Fitting an antibody to a BON domain-containing protein

The target is a BON domain-containing protein from Chloroflexota, possibly just one domain of it.

Target sequence: MHVSIRIKGHLDPGWQEWLEGLQIVHEPDGTSRLSGTLKDQPALAGVLTKISHLSLTLLSLESSEPTHNEG

Starting antibody Fv, numbered sequentially along each chain: VH: QVQLVESGAEVKKPGSSVKVSCKASGGSFDKYPFSWVRQAPGRGLEWMGRFFPPEGKTNYAQNFPGRVTITADKSTSTVYMELRSLTSDDTAVYYCARKTPIGGLDVWGQGTMVTVSS VL: AIRMTQSPSTLSASVGDRVTITCRASQTITYQLAWYQQKPGKAPKLLIYDASTLQSGVPSRFSGSGSGTEFTLTISSLQPDDFATYYCQQRDPSGLYTFGQGTRLEIK

The two are predicted to dock like this:
């Protein structure tokens, strides 16, 4: 599943590995976008738990299922 | 409220090693990375490396190749910095500091003076 | 590694003056820039992070601005407590931190 998570503030990219390898991009508006592919819903729940443990402010969460390619 | 207390001053001979400790109290040890920063007398601040408690990941400054090891003991909430192959150029105050995920180094230890002389 | 150069190296000013300290990076800063104050014999104190965000408990006379390669710390009206050495600091994409060489602010 592909996810895009926005949080308040510019998150230190050193947390990338701990956050399941999601890419951390600092936006000009002072937010961070965490994006990438997670294995399943439990992995997403794990990331949200970790965000909460770091006391980060979640602004938005978008997720999508993989598109099935026509073969 | 997080407080960082460092170990006492040390006098070392050239060629030896020093291990400075930094005990964290008043907060969650595993939520914050810790850095070591040193300052030679009359000189500026020099970042040495950092430690991420959750996974034990470390990053080191390029100007200390192979000389610095940062470790931690979760059971005592203590971070350590070991500097090897000491020279007189390593005489400095060594600070530990912690960083919030989105902020800067907001809590600092009191500093540990390490003097290297023959 | 990204080099940080502060100017001036030493600045003399009087209580009530407005002062500006500049930090220049050798490459565009895409990550957080911070400013620290240090008094003799004491650990540094965080003033500003993310270029312009004031740390909790820091007086509002301190402000930060800038982007790319040039950043400034401004003190709008100097107080006696503000005479100290100031450092900028950045983090590069690989996780390496770099401090500027410092600016010593002294009483005129």
């Amino acid at each position: 599943m592909h996810v895009s998570i926005r949080i308040k503030g510019h998150l230190d990219p050193g947390w990338q590995e701990w956050l399941e390898g999601l890419q951390i991009v600092h936006e000009p508006d002072g937010t961070s976008r965490l994006s990438g592919t997670l294995k399943d819903q439990p992995a997403l729940a794990g990331v949200l738990t970790k965000i909460s443990h770091l006391s980060l402010t979640l602004l938005s969460l978008e997720s999508s299922e993989p598109t099935h390619n026509e073969g | 409220q997080v407080q960082l207390v460092e170990s006492g001053a040390e006098v070392k001979k050239p060629g030896s090693s020093v291990k400075v400790s930094c005990k964290a109290s008043g907060g969650s040890f595993d939520k914050y990375p810790f850095s070591w920063v040193r300052q030679a007398p009359g000189r500026g601040l020099e970042w040495m490396g950092r430690f991420f408690p959750p996974e034990g990941k470390t990053n080191y400054a390029q100007n200390f190749p192979g000389r610095v090891t940062i470790t931690a003991d979760k059971s005592t909430s203590t971070v350590y910095m070991e500097l090897r192959s000491l020279t007189s150029d390593d005489t400095a105050v060594y600070y530990c500091a912690r960083k919030t995920p989105i902020g800067g180094l907001d809590v600092w230890g009191q500093g540990t003076m390490v003097t290297v002389s023959s | 590694a990204i080099r940080m150069t502060q100017s001036p190296s030493t600045l003399s000013a009087s209580v009530g003056d407005r002062v500006t300290i500049t930090c220049r990076a050798s490459q565009t800063i895409t990550y957080q820039l911070a400013w620290y104050q240090q008094k003799p014999g004491k650990a540094p104190k965080l003033l500003i992070y993310d270029a312009s965000t004031l740390q909790s408990g820091v007086p509002s006379r301190f402000s930060g601005s800038g982007s790319g390669t040039e950043f400034t710390l401004t003190i709008s009206s100097l107080q006696p407590d503000d005479f100290a050495t100031y450092y900028c600091q950045q983090r590069d994409p690989s996780g390496l931190y770099t401090f500027g060489q410092g600016t010593r602010l002294e009483i005129k």

Every structure and binding outcome here is computed rather than measured.

The first trial changes heavy-chain P to G at position 33 and P to D at position 101, and is predicted to be very detrimental to binding. Originally, P33 in CDR-H1 rests against target W15, while P101 in CDR-H3 touches target L54 and forms a backbone hydrogen bond with target D12. The variant cannot be placed reliably, so any explanation is tentative, but both loops may loosen without their prolines.

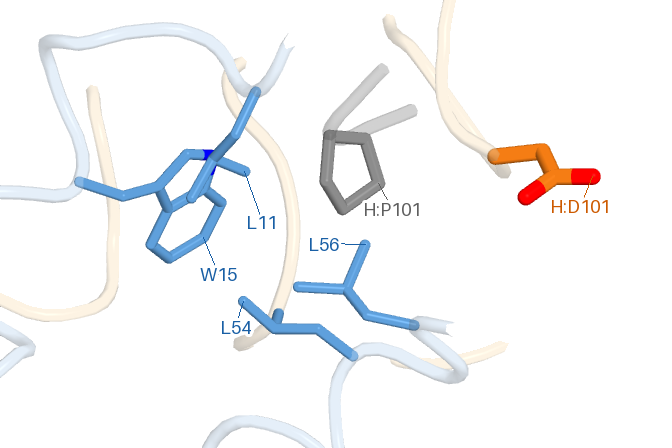
Heavy-chain P to D at position 101, overlaid on the earlier pose near target L11, W15, L54 and L56, with the old side chain gray, the new orange and the target blue. Each close-up shows one of several predicted models, with close polar atoms joined by dashes; the discussion ignores those that don't recur across predictions.

Light-chain Q to M at position 32 makes the antibody bind better in the model. This CDR-L1 residue gives up a hydrogen bond to the backbone of target H10 and lies against target D12 instead. A flexible nonpolar side chain seems to suit the spot, and this variant becomes the current lead.

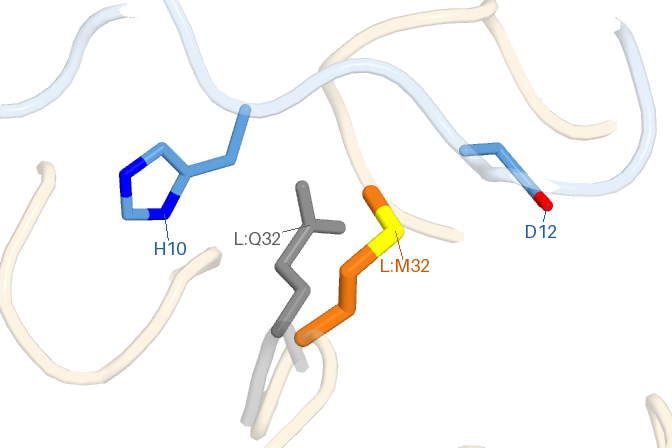
Light-chain Q to M at position 32, with target H10 and D12.

With heavy-chain Y to F at position 32 and light-chain D to L at position 50, the next variant is a far weaker predicted binder than the current lead. Y32 only grazes target W15, whereas D50 in CDR-L2 touches and hydrogen-bonds to target H10. Leucine cannot make that bond, a plausible cause, though no dependable pose emerges to check.

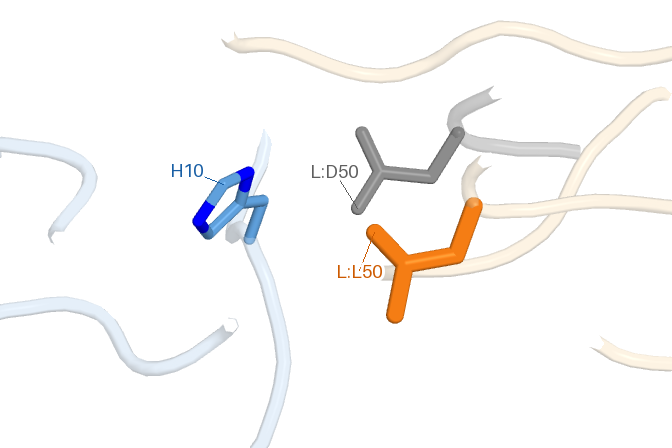
Light-chain D to L at position 50, with target H10.

With heavy-chain P to F at position 33 and E to I at position 55 in place, the design is expected to outbind the current lead. F33 covers target G14 as well as W15. In CDR-H2, I55 keeps contact with target E17 without placing a negative charge beside it, and heavy-chain K31 gains a backbone hydrogen bond to W15. Broader coverage of this target helix and less repulsion could both help. Both substitutions carry forward.

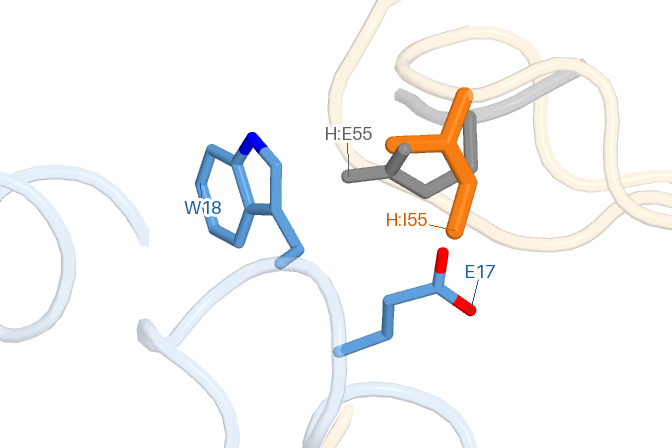
Heavy-chain E to I at position 55, with target E17 and W18.

For heavy-chain P to Y at position 54 plus K to Y at position 57, predicted affinity declines. Y54 adds target E17 to the proline's contact with W18, but Y57 loses the lysine's faint touch on E17, and heavy-chain F52 slips off target W15. The bulky rings may disturb how CDR-H2 sits.

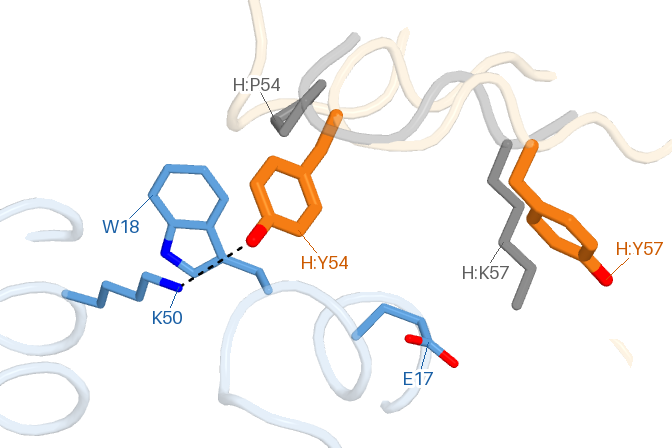
Heavy-chain P to Y at position 54 and K to Y at position 57, with target E17, W18 and K50.

Heavy-chain I to K at position 55 together with light-chain R to N at position 91 leaves modelled binding about the same. K55 reaches target W18 as well as E17. In CDR-L3, N91 replaces a salt bridge to target D12 with a hydrogen bond. That bridge may be dispensable, or the changes may offset each other. The current lead stays.

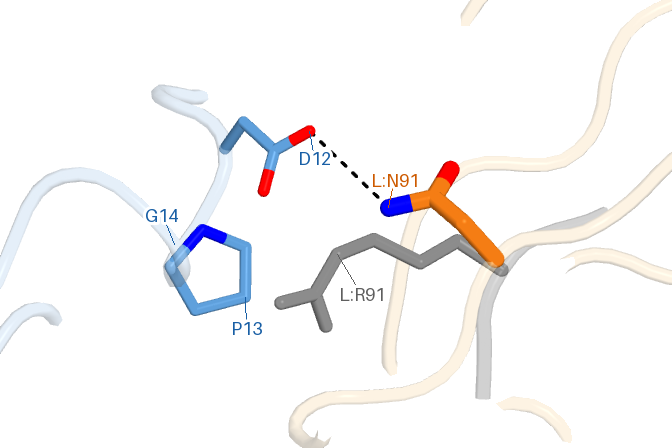
Light-chain R to N at position 91, with target D12, P13 and G14.

On its own, heavy-chain F to Y at position 52 is predicted to be roughly neutral and is not kept. The ring shifts from target W15 and W18 to G14, while heavy-chain P54 picks up W15 and I55 picks up W18. These neighbors apparently compensate.

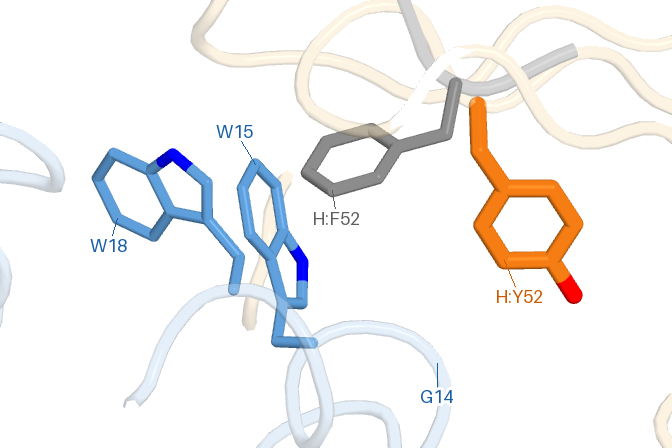
Heavy-chain F to Y at position 52, with target G14, W15 and W18.

Changing heavy-chain Y to M at position 32 and I to V at position 55 makes computed binding worse. M32 loses the tyrosine's marginal contact with target W15, while V55 touches both E17 and W18. Heavy-chain F52 leaves W18 and K99 fits less closely against target D12, but other contacts form, so the cause is unclear.

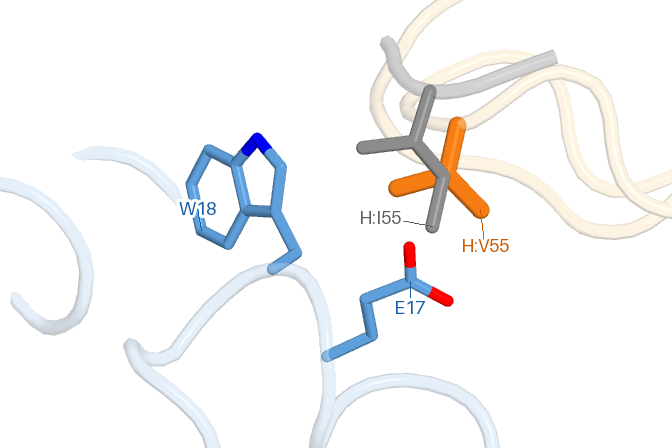
Heavy-chain I to V at position 55, with target E17 and W18.

The variant with heavy-chain I to R at position 102 and light-chain D to H at position 50 is a much weaker predicted binder than the current lead, with no trustworthy pose. I102 normally nestles against target loop residues G9, H10, L11 and L56, and D50 holds H10. A long, charged arginine may fit poorly there, but either substitution could be responsible.

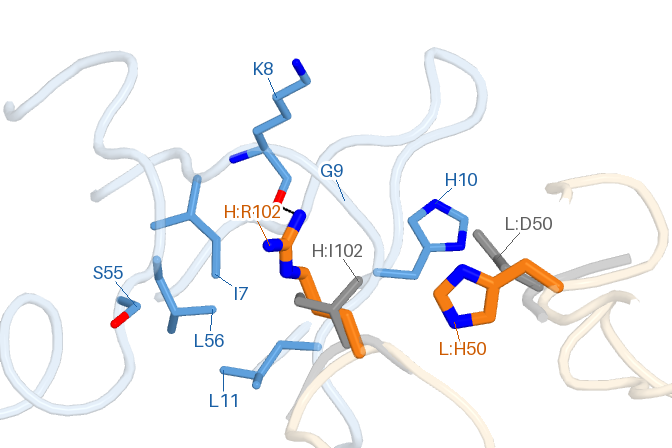
Heavy-chain I to R at position 102 and light-chain D to H at position 50, with target I7 through L11, S55 and L56.

With heavy-chain P to Y at position 101 and light-chain D to N at position 50, the design is expected to fall far short of the current lead. Y101 retains the proline's contacts, reaches target L11 and L56, and hydrogen-bonds to the L54 backbone. N50, however, loses the hydrogen bond to target H10 and scarcely meets it. Losing that bond, or proline's rigidity, may outweigh the added contacts.

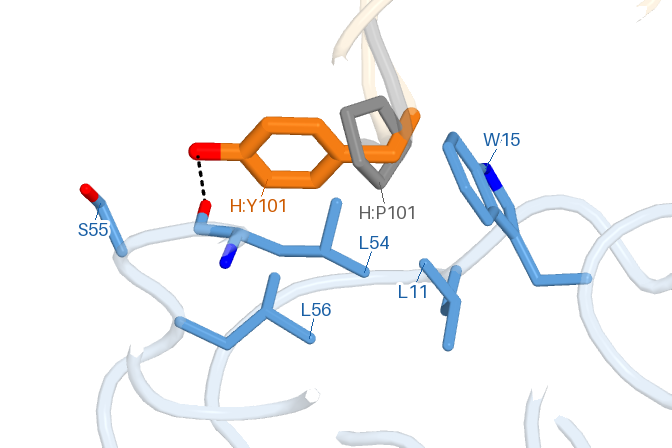
Heavy-chain P to Y at position 101, with target L11, W15 and L54 through L56.

For heavy-chain P to I at position 101 with light-chain Y to L at position 31, predicted affinity drops sharply. L31 touches target H10 as the tyrosine did. I101 keeps target W15 and L54 and adds L56, but the backbone hydrogen bond to D12 disappears. Hydrophobic contact alone seems unable to replace the loop shape proline provides.

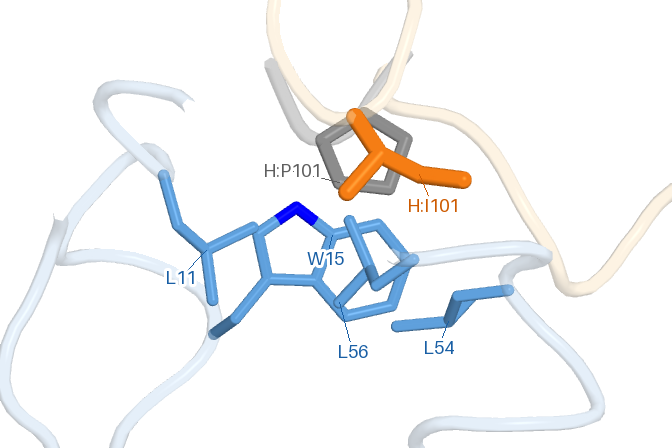
Heavy-chain P to I at position 101, with target L11, W15, L54 and L56.

Heavy-chain K to R at position 99 plus I to D at position 102 greatly reduces modelled binding. R99 preserves the salt bridge to target D12, but D102 only brushes H10 and abandons G9, L11 and L56. The short, charged aspartate is the likelier cause.

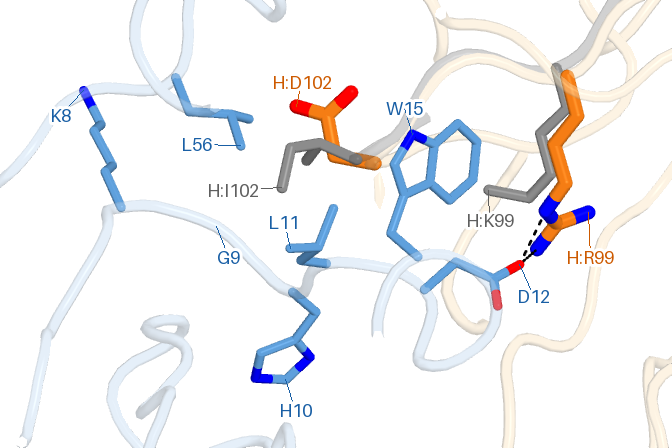
Heavy-chain K to R at position 99 and I to D at position 102, with target K8 through D12, W15 and L56.

Heavy-chain T to S at position 100 with P to S at position 101 is predicted to be detrimental. S100 loses a glancing contact with target W15. S101 keeps W15 and the backbone bond to D12 but no longer meets L54. Serine may be too small and flexible here.

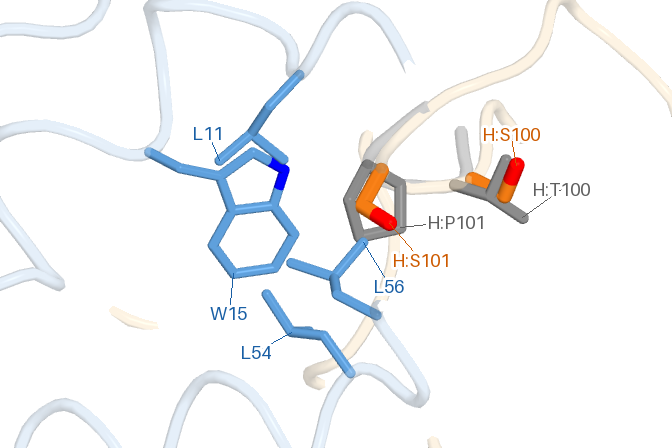
Heavy-chain T to S at position 100 and P to S at position 101, with target L11, W15, L54 and L56.

Heavy-chain I to H at position 102, alone, makes the design bind worse in the model. Histidine keeps target G9 and hydrogen-bonds to the H10 backbone, but loses L11 and L56. This suggests that nonpolar contact with those leucines is worth more than the new bond.

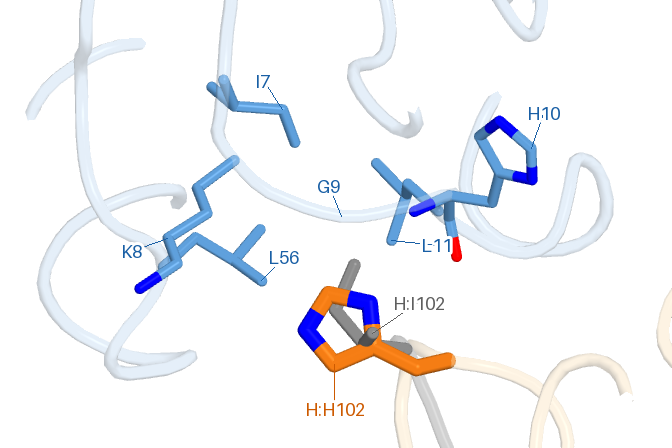
Heavy-chain I to H at position 102, with target I7 through L11 and L56.

The variant with heavy-chain F to L at position 52 and light-chain R to L at position 91 is a stronger predicted binder than the current lead. L52 stays on target W15, while heavy-chain I55 takes over W18. L91 gives up the salt bridge and hardly reaches target D12, which heavy-chain F33 now touches. With heavy-chain R50 and K99 already pairing with D12, the arginine may have been surplus, though the contacts do not clearly explain the gain. Both substitutions are kept.

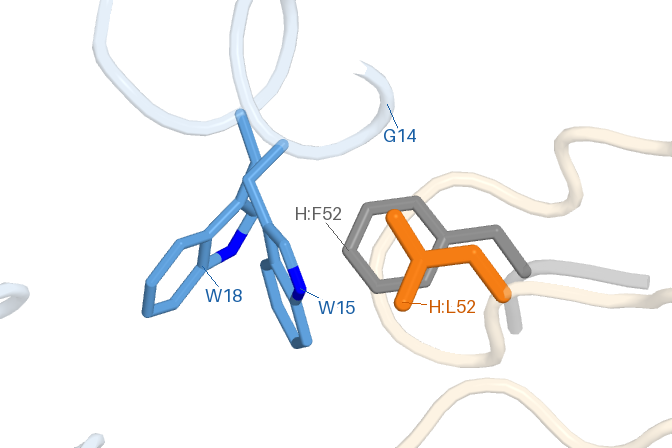
Heavy-chain F to L at position 52, with target G14, W15 and W18.

That design is the best overall, with a confidently modelled interface and far better predicted binding than the start. It carries heavy-chain F33, L52 and I55 and light-chain M32 and L91.

Final sequence: VH: QVQLVESGAEVKKPGSSVKVSCKASGGSFDKYFFSWVRQAPGRGLEWMGRFLPPIGKTNYAQNFPGRVTITADKSTSTVYMELRSLTSDDTAVYYCARKTPIGGLDVWGQGTMVTVSS VL: AIRMTQSPSTLSASVGDRVTITCRASQTITYMLAWYQQKPGKAPKLLIYDASTLQSGVPSRFSGSGSGTEFTLTISSLQPDDFATYYCQQLDPSGLYTFGQGTRLEIK

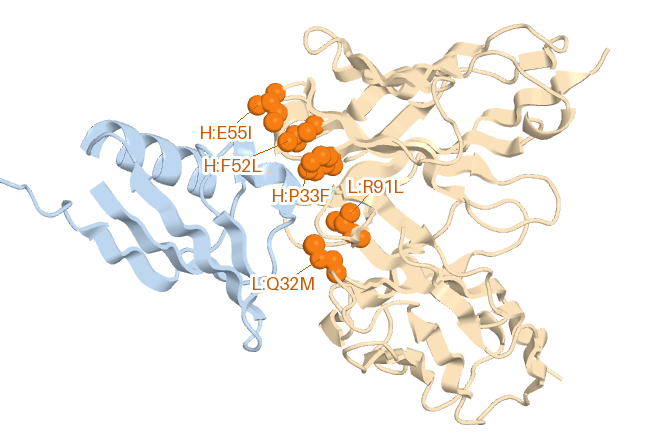
The final complex, with the target pale blue, the binder pale orange and side chains that differ from the start as orange spheres.

For the target's G9 to D12 loop, the predictions favor nonpolar isoleucine at heavy-chain 102, aspartate at light-chain 50 to hydrogen-bond with H10, and positive charges at heavy-chain 50 and 99 for D12. Light-chain 32 does better with methionine, which ends up against target D12, P13 and H26, and light-chain 91 needs no charge. Proline at heavy-chain 101 links D12 with target W15 and L54, while heavy-chain K31 holds target H53. Along the target helix from G14 to W18, the favored cover is hydrophobic: heavy-chain F33, L52, P54 and I55.

The predictions argue against polar or charged side chains at heavy-chain 102 and, less firmly, an acid facing target E17 or paired tyrosines at heavy-chain 54 and 57. They also favor leaving heavy-chain P101 and light-chain D50 alone, since every variant replacing either fares worse, although each also carries another substitution.